Changing a nanobody against Hipma_1460

The target is Hipma_1460, a UPF0102 protein from Hippea, or possibly one domain of it. Its site spans strands, neighboring loops and helical residues, mixing hydrophobic and charged side chains. All structures here are modeled, so every effect on binding is a prediction rather than a measurement.

Target sequence: MLRLRKKDSNKIGRWAEEKAAHLLKNNGYTIIQRNFHCRDGEIDIIAQKGDLLVFIEVKARFDGSEPLEFVDLKKRSKIIKCAKFYMLKYKISDVDIRFDAIGIIKDATNWIKNAFMEE

Starting nanobody: QVQLVESGGGLVQAGGSLRLSCAASGFEGVVWRMEWYRQAPGKEREGVSRIYAGGHGTRYADSVKGRFTISRDNAKNTVYLQMNSLKPEDTAVYYCNVGTGDEDEPLQTYWGQGTQVTVSA

Structure prediction before any mutation:
């Protein structure tokens, strides 16, 4: 049975991003950009709260089988490089930076702050 | 379509105060960053102060720390620069710079026309 086509997966991904955006706004974050593409990667949501600039990876799961805390090292490196490019491009300085992951598993939301660090 | 309305400049004696305002309108999304710059005759434009969304994340040039205070009113999309203990060296055209973001669009920046501040000895 072909219930989970590419089209359906993209729809769930968009839904998950909207839920994550809503969660961030409800917690006092200002979303300044979504789906920022750079040559080597992509950042799903970029949000700001005071002096804090947060780069968020959103993960959606159909079956809830994978733990959210896992963002592989290759993906982390790409997100960090893309974040540095974003800050250079828009001349963003003198801010604190945080990398978060937000998982949408069925109807549950799991927000991991400081899911990885740029060291 | 984006408009920045600057006001509050003028002539003031040394030691006096002025309050500059810059109101942003005609944009989509949020004003995530507001900045003040100034340019004195014969000099390059220099940054004076910056404030991020939520009214935090303030920065000041060393030459104005303790004398100038930046603030914003998010409901009015207006940034203020309270300038106290003014010196002749503060004489310049003051410019507002506003950064906007509309979630799915690239960030944009806009400049005001400038407002003259003249501080007499």
């Amino acid at each position: 049975m072909l219930r989970l086509r590419k089209k359906d997966s993209n729809k769930i991904g968009r839904w998950a991003e909207e839920k994550a955006a809503h969660l961030l706004k409800n917690n006092g974050y200002t979303i300044i950009q979504r789906n920022f593409h750079c040559r080597d990667g992509e950042i799903d949501i970029i949000a700001q709260k005071g002096d804090l600039l947060v780069f968020i990876e959103v993960k959606a799961r159909f079956d809830g089988s994978e733990p959210l805390e896992f963002v592989d090292l290759k993906k982390r490196s790409k997100i960090i490089k893309c974040a540095k490019f974003y800050m250079l491009k828009y001349k963003i300085s003198d801010v604190d930076i945080r990398f978060d992951a937000i998982g949408i598993i069925k109807d549950a939301t799991n927000w991991i702050k400081n899911a990885f660090m740029e060291e | 379509q984006v408009q920045l309305v600057e006001s509050g400049g003028g002539l003031v004696q040394a030691g006096g105060s002025l309050r500059l305002s810059c109101a942003a309108s005609g944009f989509e999304g949020v004003v995530w960053r507001m900045e003040w710059y100034r340019q004195a005759p014969g000099k390059e434009r220099e940054g004076v102060s910056r404030i991020y969304a939520g009214g935090h994340g303030t920065r000041y040039a060393d030459s104005v720390k303790g004398r100038f205070t930046i603030s914003r009113d998010n409901a009015k999309n207006t940034v203020y620069l309270q300038m106290n203990s003014l010196k002749p060296e503060d004489t310049a055209v003051y410019y507002c710079n506003v950064g906007t973001g509309d979630e799915d669009e690239p960030l944009q920046t806009y400049w005001g026309q400038g407002t003259q501040v003249t501080v007499s000895a």

Numbering is sequential along each chain, without antibody conventions. Initially, binder W32 in CDR1 rests on target I32, Q48 and I92, while CDR2 meets the loops around target G50 and D94, and CDR3 reaches target R34 and Y90. Each variant changes the template, meaning the best binder so far, and is compared with it.

Is binding preserved with R50I+A53S+D102N+E105K? In CDR2, R50 grazes target D51, S93 and D94, and A53 rests on target T30; in CDR3, D102 and E105 brush target I32 and Q33. No, predicted binding is reduced, with no reliable pose. Isoleucine may suit the acidic loops poorly, but no change is isolated.

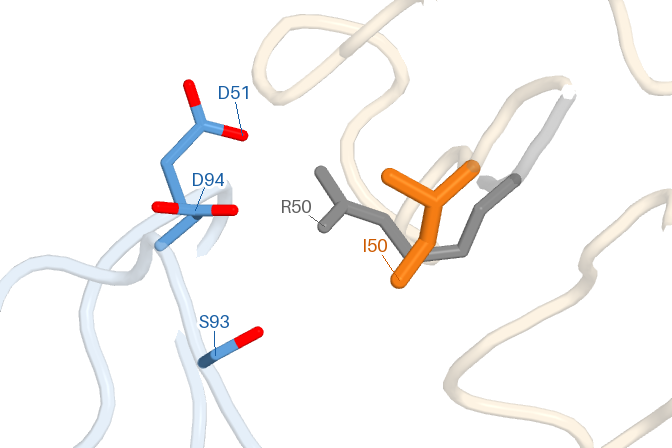
R50I near target D51, S93 and D94, with the old side chain gray, the new orange and target residues blue. These views use one predicted model apiece and draw its polar contacts as dashes; the description keeps to bonds found in a majority of the models.

Does R50S+Y52V+D102A+P106V attach better? Besides the light contacts of R50 and D102, CDR2's Y52 lies against target Q48 and V95, and CDR3's P106 skims target Q33 and Y90. No, it is expected to attach less well, and its placement is uncertain. Shorter CDR2 side chains may fall short of the target.

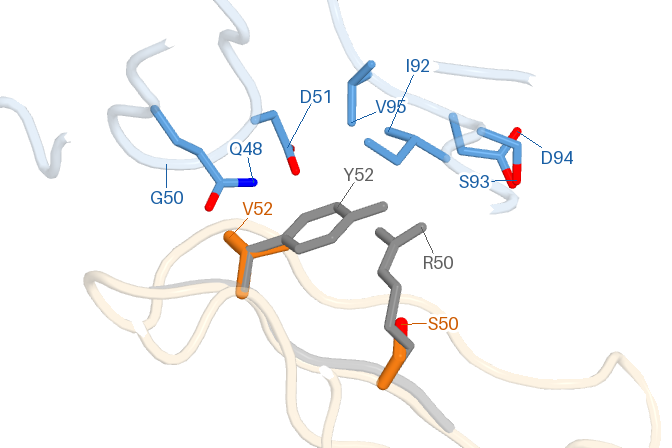
Y52V and R50S, overlaid on the template's pose, near target Q48, D94 and V95.

What is the net effect of V30Q+R50Y+E103M+D104R? CDR1's V30 sits on target T30, and R50 grazes the acidic loops. In CDR3, E103 forms salt bridges with target K25 and R34, while D104 brushes target R34 and N35. A net loss is predicted, without a dependable pose. Removing acids and adding arginine beside a basic patch could be responsible.

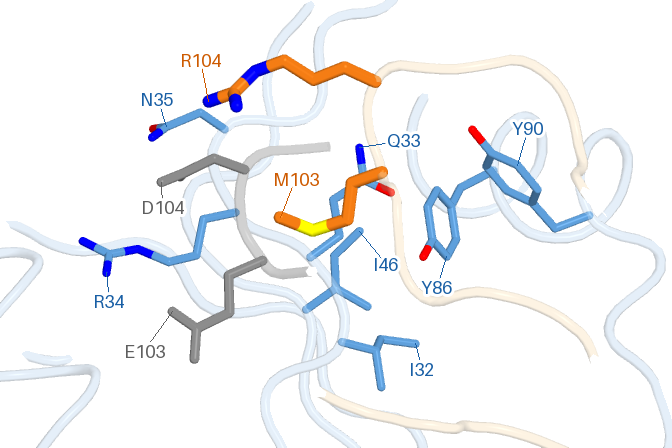
E103M and D104R, overlaid on the template's pose, near target Q33, R34 and N35.

Does binding survive Y52L+A53Q+D102W+P106L? Y52 and A53 pack on target Q48, V95 and T30, whereas D102 and P106 hardly touch the target. Predicted binding falls, and the model cannot place the binder securely. Lost aromatic packing or added bulk might explain it.

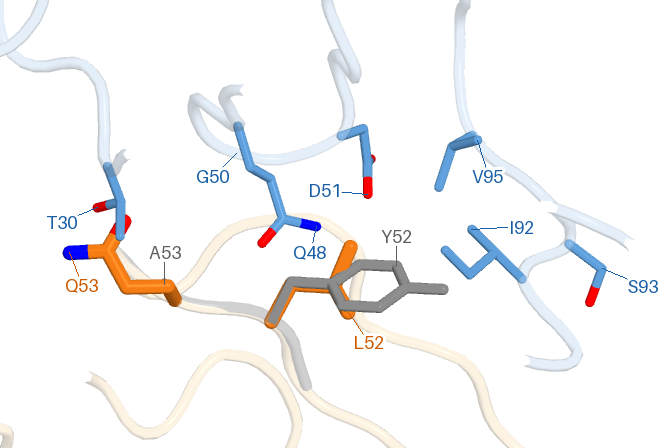
Y52L and A53Q, overlaid on the template's pose, near target T30, Q48 and V95.

Is attachment better after V30K+G101V? V30 contacts target T30, and CDR3's G101 barely reaches target I32. Yes, it is predicted to attach better, and this becomes the template. V101 packs on target I32, plausibly supplying hydrophobic surface that glycine lacks, while K30 has no stable partner. Binder W32 gains a hydrogen bond to target Q48, though packing on target T30, R34 and Y86 lapses. Neither change is tested alone.

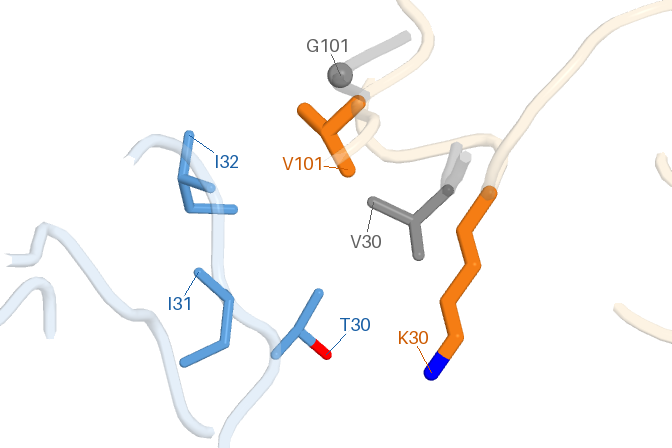
G101V and V30K beside target T30, I31 and I32.

What does K30P+V101Y do overall? K30 has no regular partner, and V101 covers target I32. A large loss is computed, with no trustworthy pose. Tyrosine may be too bulky here, or proline may distort CDR1.

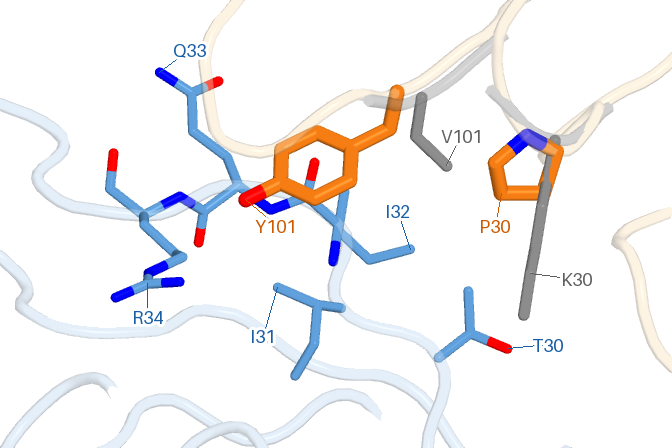
V101Y and K30P, overlaid on the template's pose, near target T30 and I32.

Is binding preserved with P106T, where proline only skims target Q33 and Y90? No, predicted binding drops sharply and the pose becomes uncertain. Such light contacts do not explain this; proline's ring may hold CDR3 in shape.

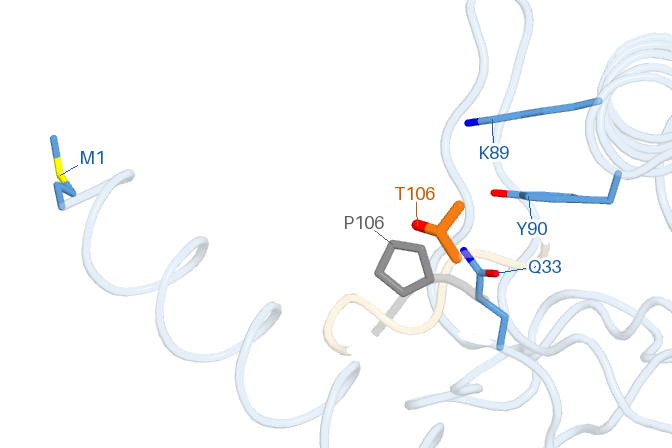
P106T near target Q33, K89 and Y90.

Does the binder attach better after R50Q? In this template, R50 forms a salt bridge with target D94 and a hydrogen bond to the backbone of target S93. No, it is expected to attach far less well, with no settled placement. Glutamine is polar, but arginine's charge and reach appear to matter.

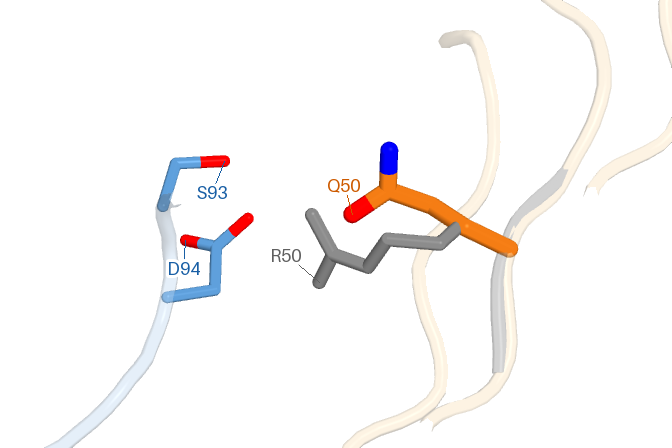
R50Q, overlaid on the template's pose, beside target S93 and D94.

What is the net effect of D104Y+P106N? D104 has no lasting contact, and P106 brushes target Q33 and Y90. A large net loss is predicted, and no clear pose emerges. Losing proline again may loosen the loop, although the tyrosine could contribute.

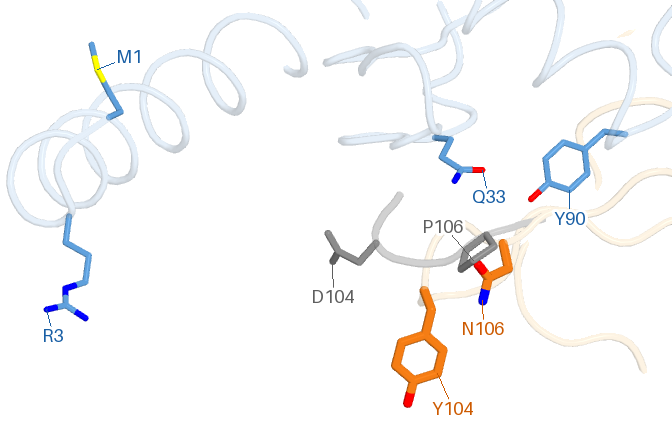
D104Y and P106N near target R3, Q33 and Y90.

Does binding hold with K30R+R50S+T100S+V101L? K30 and CDR3's T100 lack steady partners, R50 bonds to target S93 and D94, and V101 lies on target I32. No, modeled binding is greatly reduced and the pose unreliable. Three changes are conservative, making the loss of R50 the leading suspect.

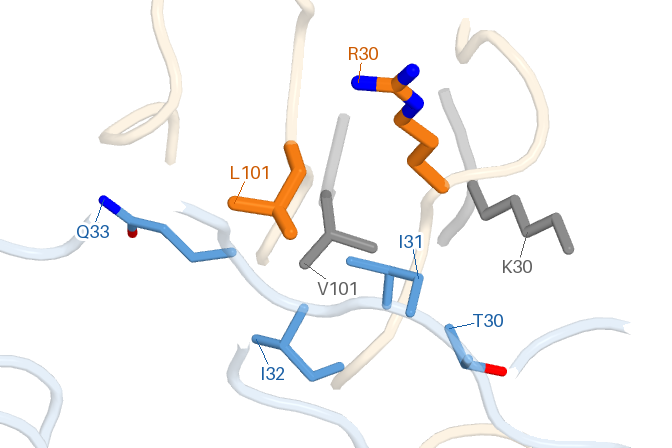
V101L and K30R, overlaid on the template's pose, near target T30 and I32.

Is attachment better after L107P, where the CDR3 leucine leans on target Y90? Yes, it is predicted to improve, and the change is kept. P107 packs on target Y86 and Y90, and binder P106 now settles on Y90 too. Proline rings suit aromatic faces and may stiffen the loop. Binder R33 bonds to the backbone of target K91 and R50 pairs with target D51, while some packing on target Q48 and G50 disappears.

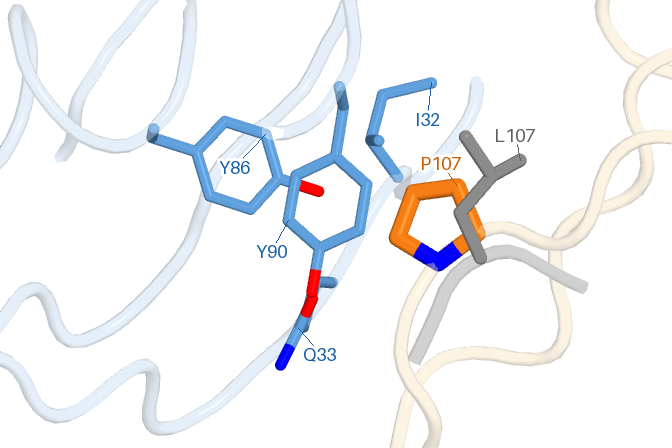
L107P beside target Y86 and Y90.

What comes of R50S alone, with R50 now paired with target D51 and bonded to the backbone of target S93? A large loss in predicted binding, and no convincing pose. Short, neutral serine presumably cannot replace either interaction.

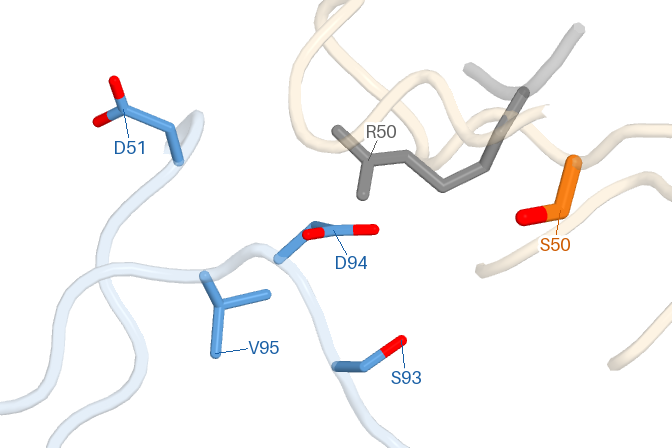
R50S near target D51, S93 and D94.

Is binding preserved with R50Y+Y52D? R50 holds target D51 and S93, and Y52 packs on target Q48 and V95. No, it is predicted to be much weaker, with placement unresolved. Removing a positive charge and adding a negative one probably disfavors these acidic loops.

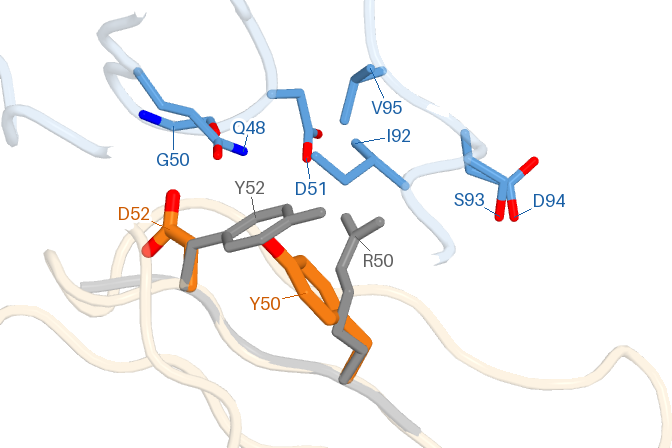
R50Y and Y52D, overlaid on the template's pose, near target D51, D94 and V95.

Does D102N attach better, given that D102 has no consistent target contact? No, it is expected to attach less well. N102 finds no partner either, so contacts leave the decline unexplained.

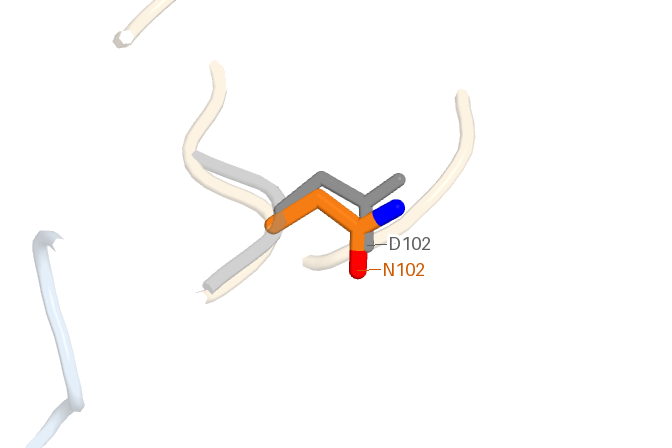
D102N, with no target residue close enough to be drawn.

What is the net effect of R50N+Y52F+V101I+P106S? R50 bonds to target D51 and S93, and the others pack on the target: Y52 on Q48 and V95, V101 on I32, P106 on Y90. A large net loss is computed, without a credible pose. Losing R50 or P106 could suffice, since single replacements at each fare badly.

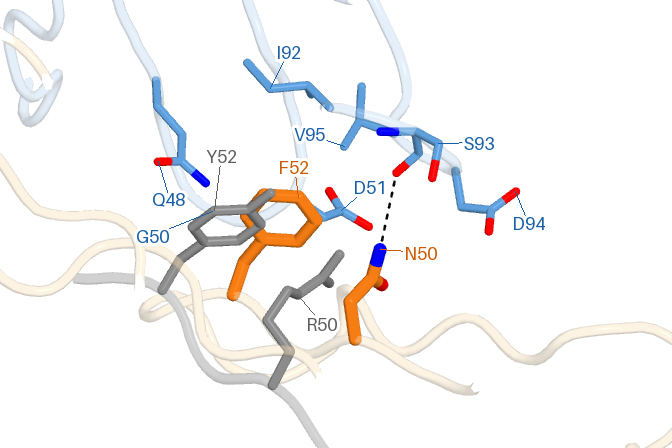
Y52F and R50N near target Q48, D51, D94 and V95.

Is binding preserved with G54Q+G99V+D102N+E105K? G54 in CDR2 and G99 and D102 in CDR3 have no steady contacts, while E105 grazes target I32 and Q33. It is preserved and greatly improved in the prediction, giving a new template. Q54 hydrogen-bonds to target T30 and the backbones of target Q48 and G50, packing on both. V99 has no stable contact, and N102 and K105 touch only lightly. Binder W32 adds packing on target Y90, Y52 leaves target Q48, and R50 trades target D51 and the S93 backbone for the K91 backbone and S93 side chain. Glutamine's new bonds are the likeliest cause, though its effect is not isolated.

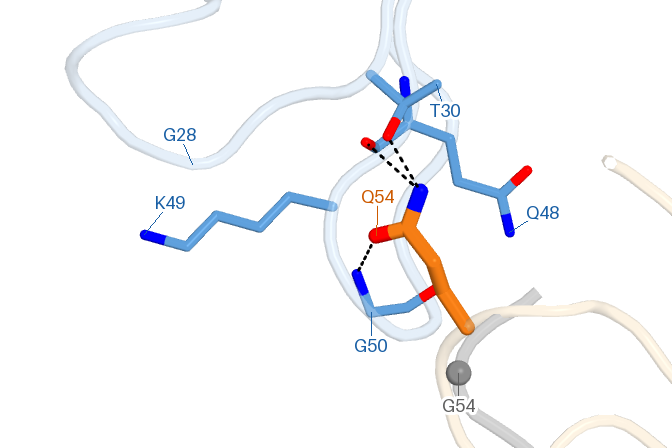
G54Q near target T30, Q48 and G50, with the old binder overlaid on the new pose.

Is attachment better after Y52K+E103R? Y52 bonds to the backbone of target S93 and packs on target V95; E103 pairs with target K25 and R34 and rests on target I31. No, it is predicted to be far poorer, with no secure pose. Arginine would likely repel the basic pair, and lysine gives up aromatic packing.

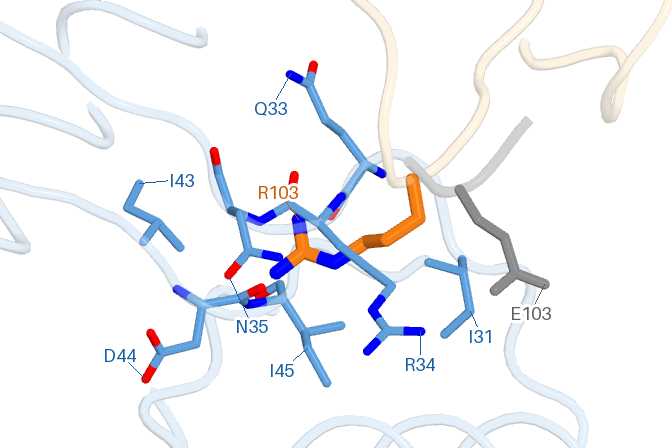
E103R, overlaid on the template's pose, near target I31, R34 and N35.

The best design overall carries V30K+G54Q+G99V+G101V+D102N+E105K+L107P. It is predicted to bind far better than the start, with a confidently modeled interface.

Final nanobody: QVQLVESGGGLVQAGGSLRLSCAASGFEGKVWRMEWYRQAPGKEREGVSRIYAQGHGTRYADSVKGRFTISRDNAKNTVYLQMNSLKPEDTAVYYCNVVTVNEDKPPQTYWGQGTQVTVSA

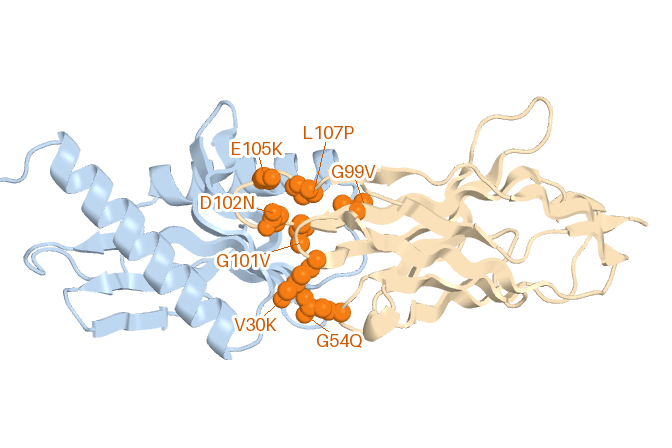
The final complex, with the target pale blue, the binder pale orange and changed side chains as orange spheres.

What does this target want from a binder? The predictions favor complementary charges at two patches: binder R50 and R59 toward target D94, and binder E103 and D104 toward target R34, with E103 also reaching target K25. They favor hydrophobic cover over target I32, Y90 and I92, shared among binder W32, V101 and P107, and an aromatic Y52 on target V95. Hydrogen bonds complete the interface: binder Q54 to target T30, Q48 and G50, binder H56 and G57 to target D51, and binder R33 to the backbone of target Y90 and K91.

The predictions argue most clearly against replacing binder R50 or P106, where single changes are very costly. Replacing binder Y52, E103 or V101 also looks unfavorable, although that evidence comes only from combined changes.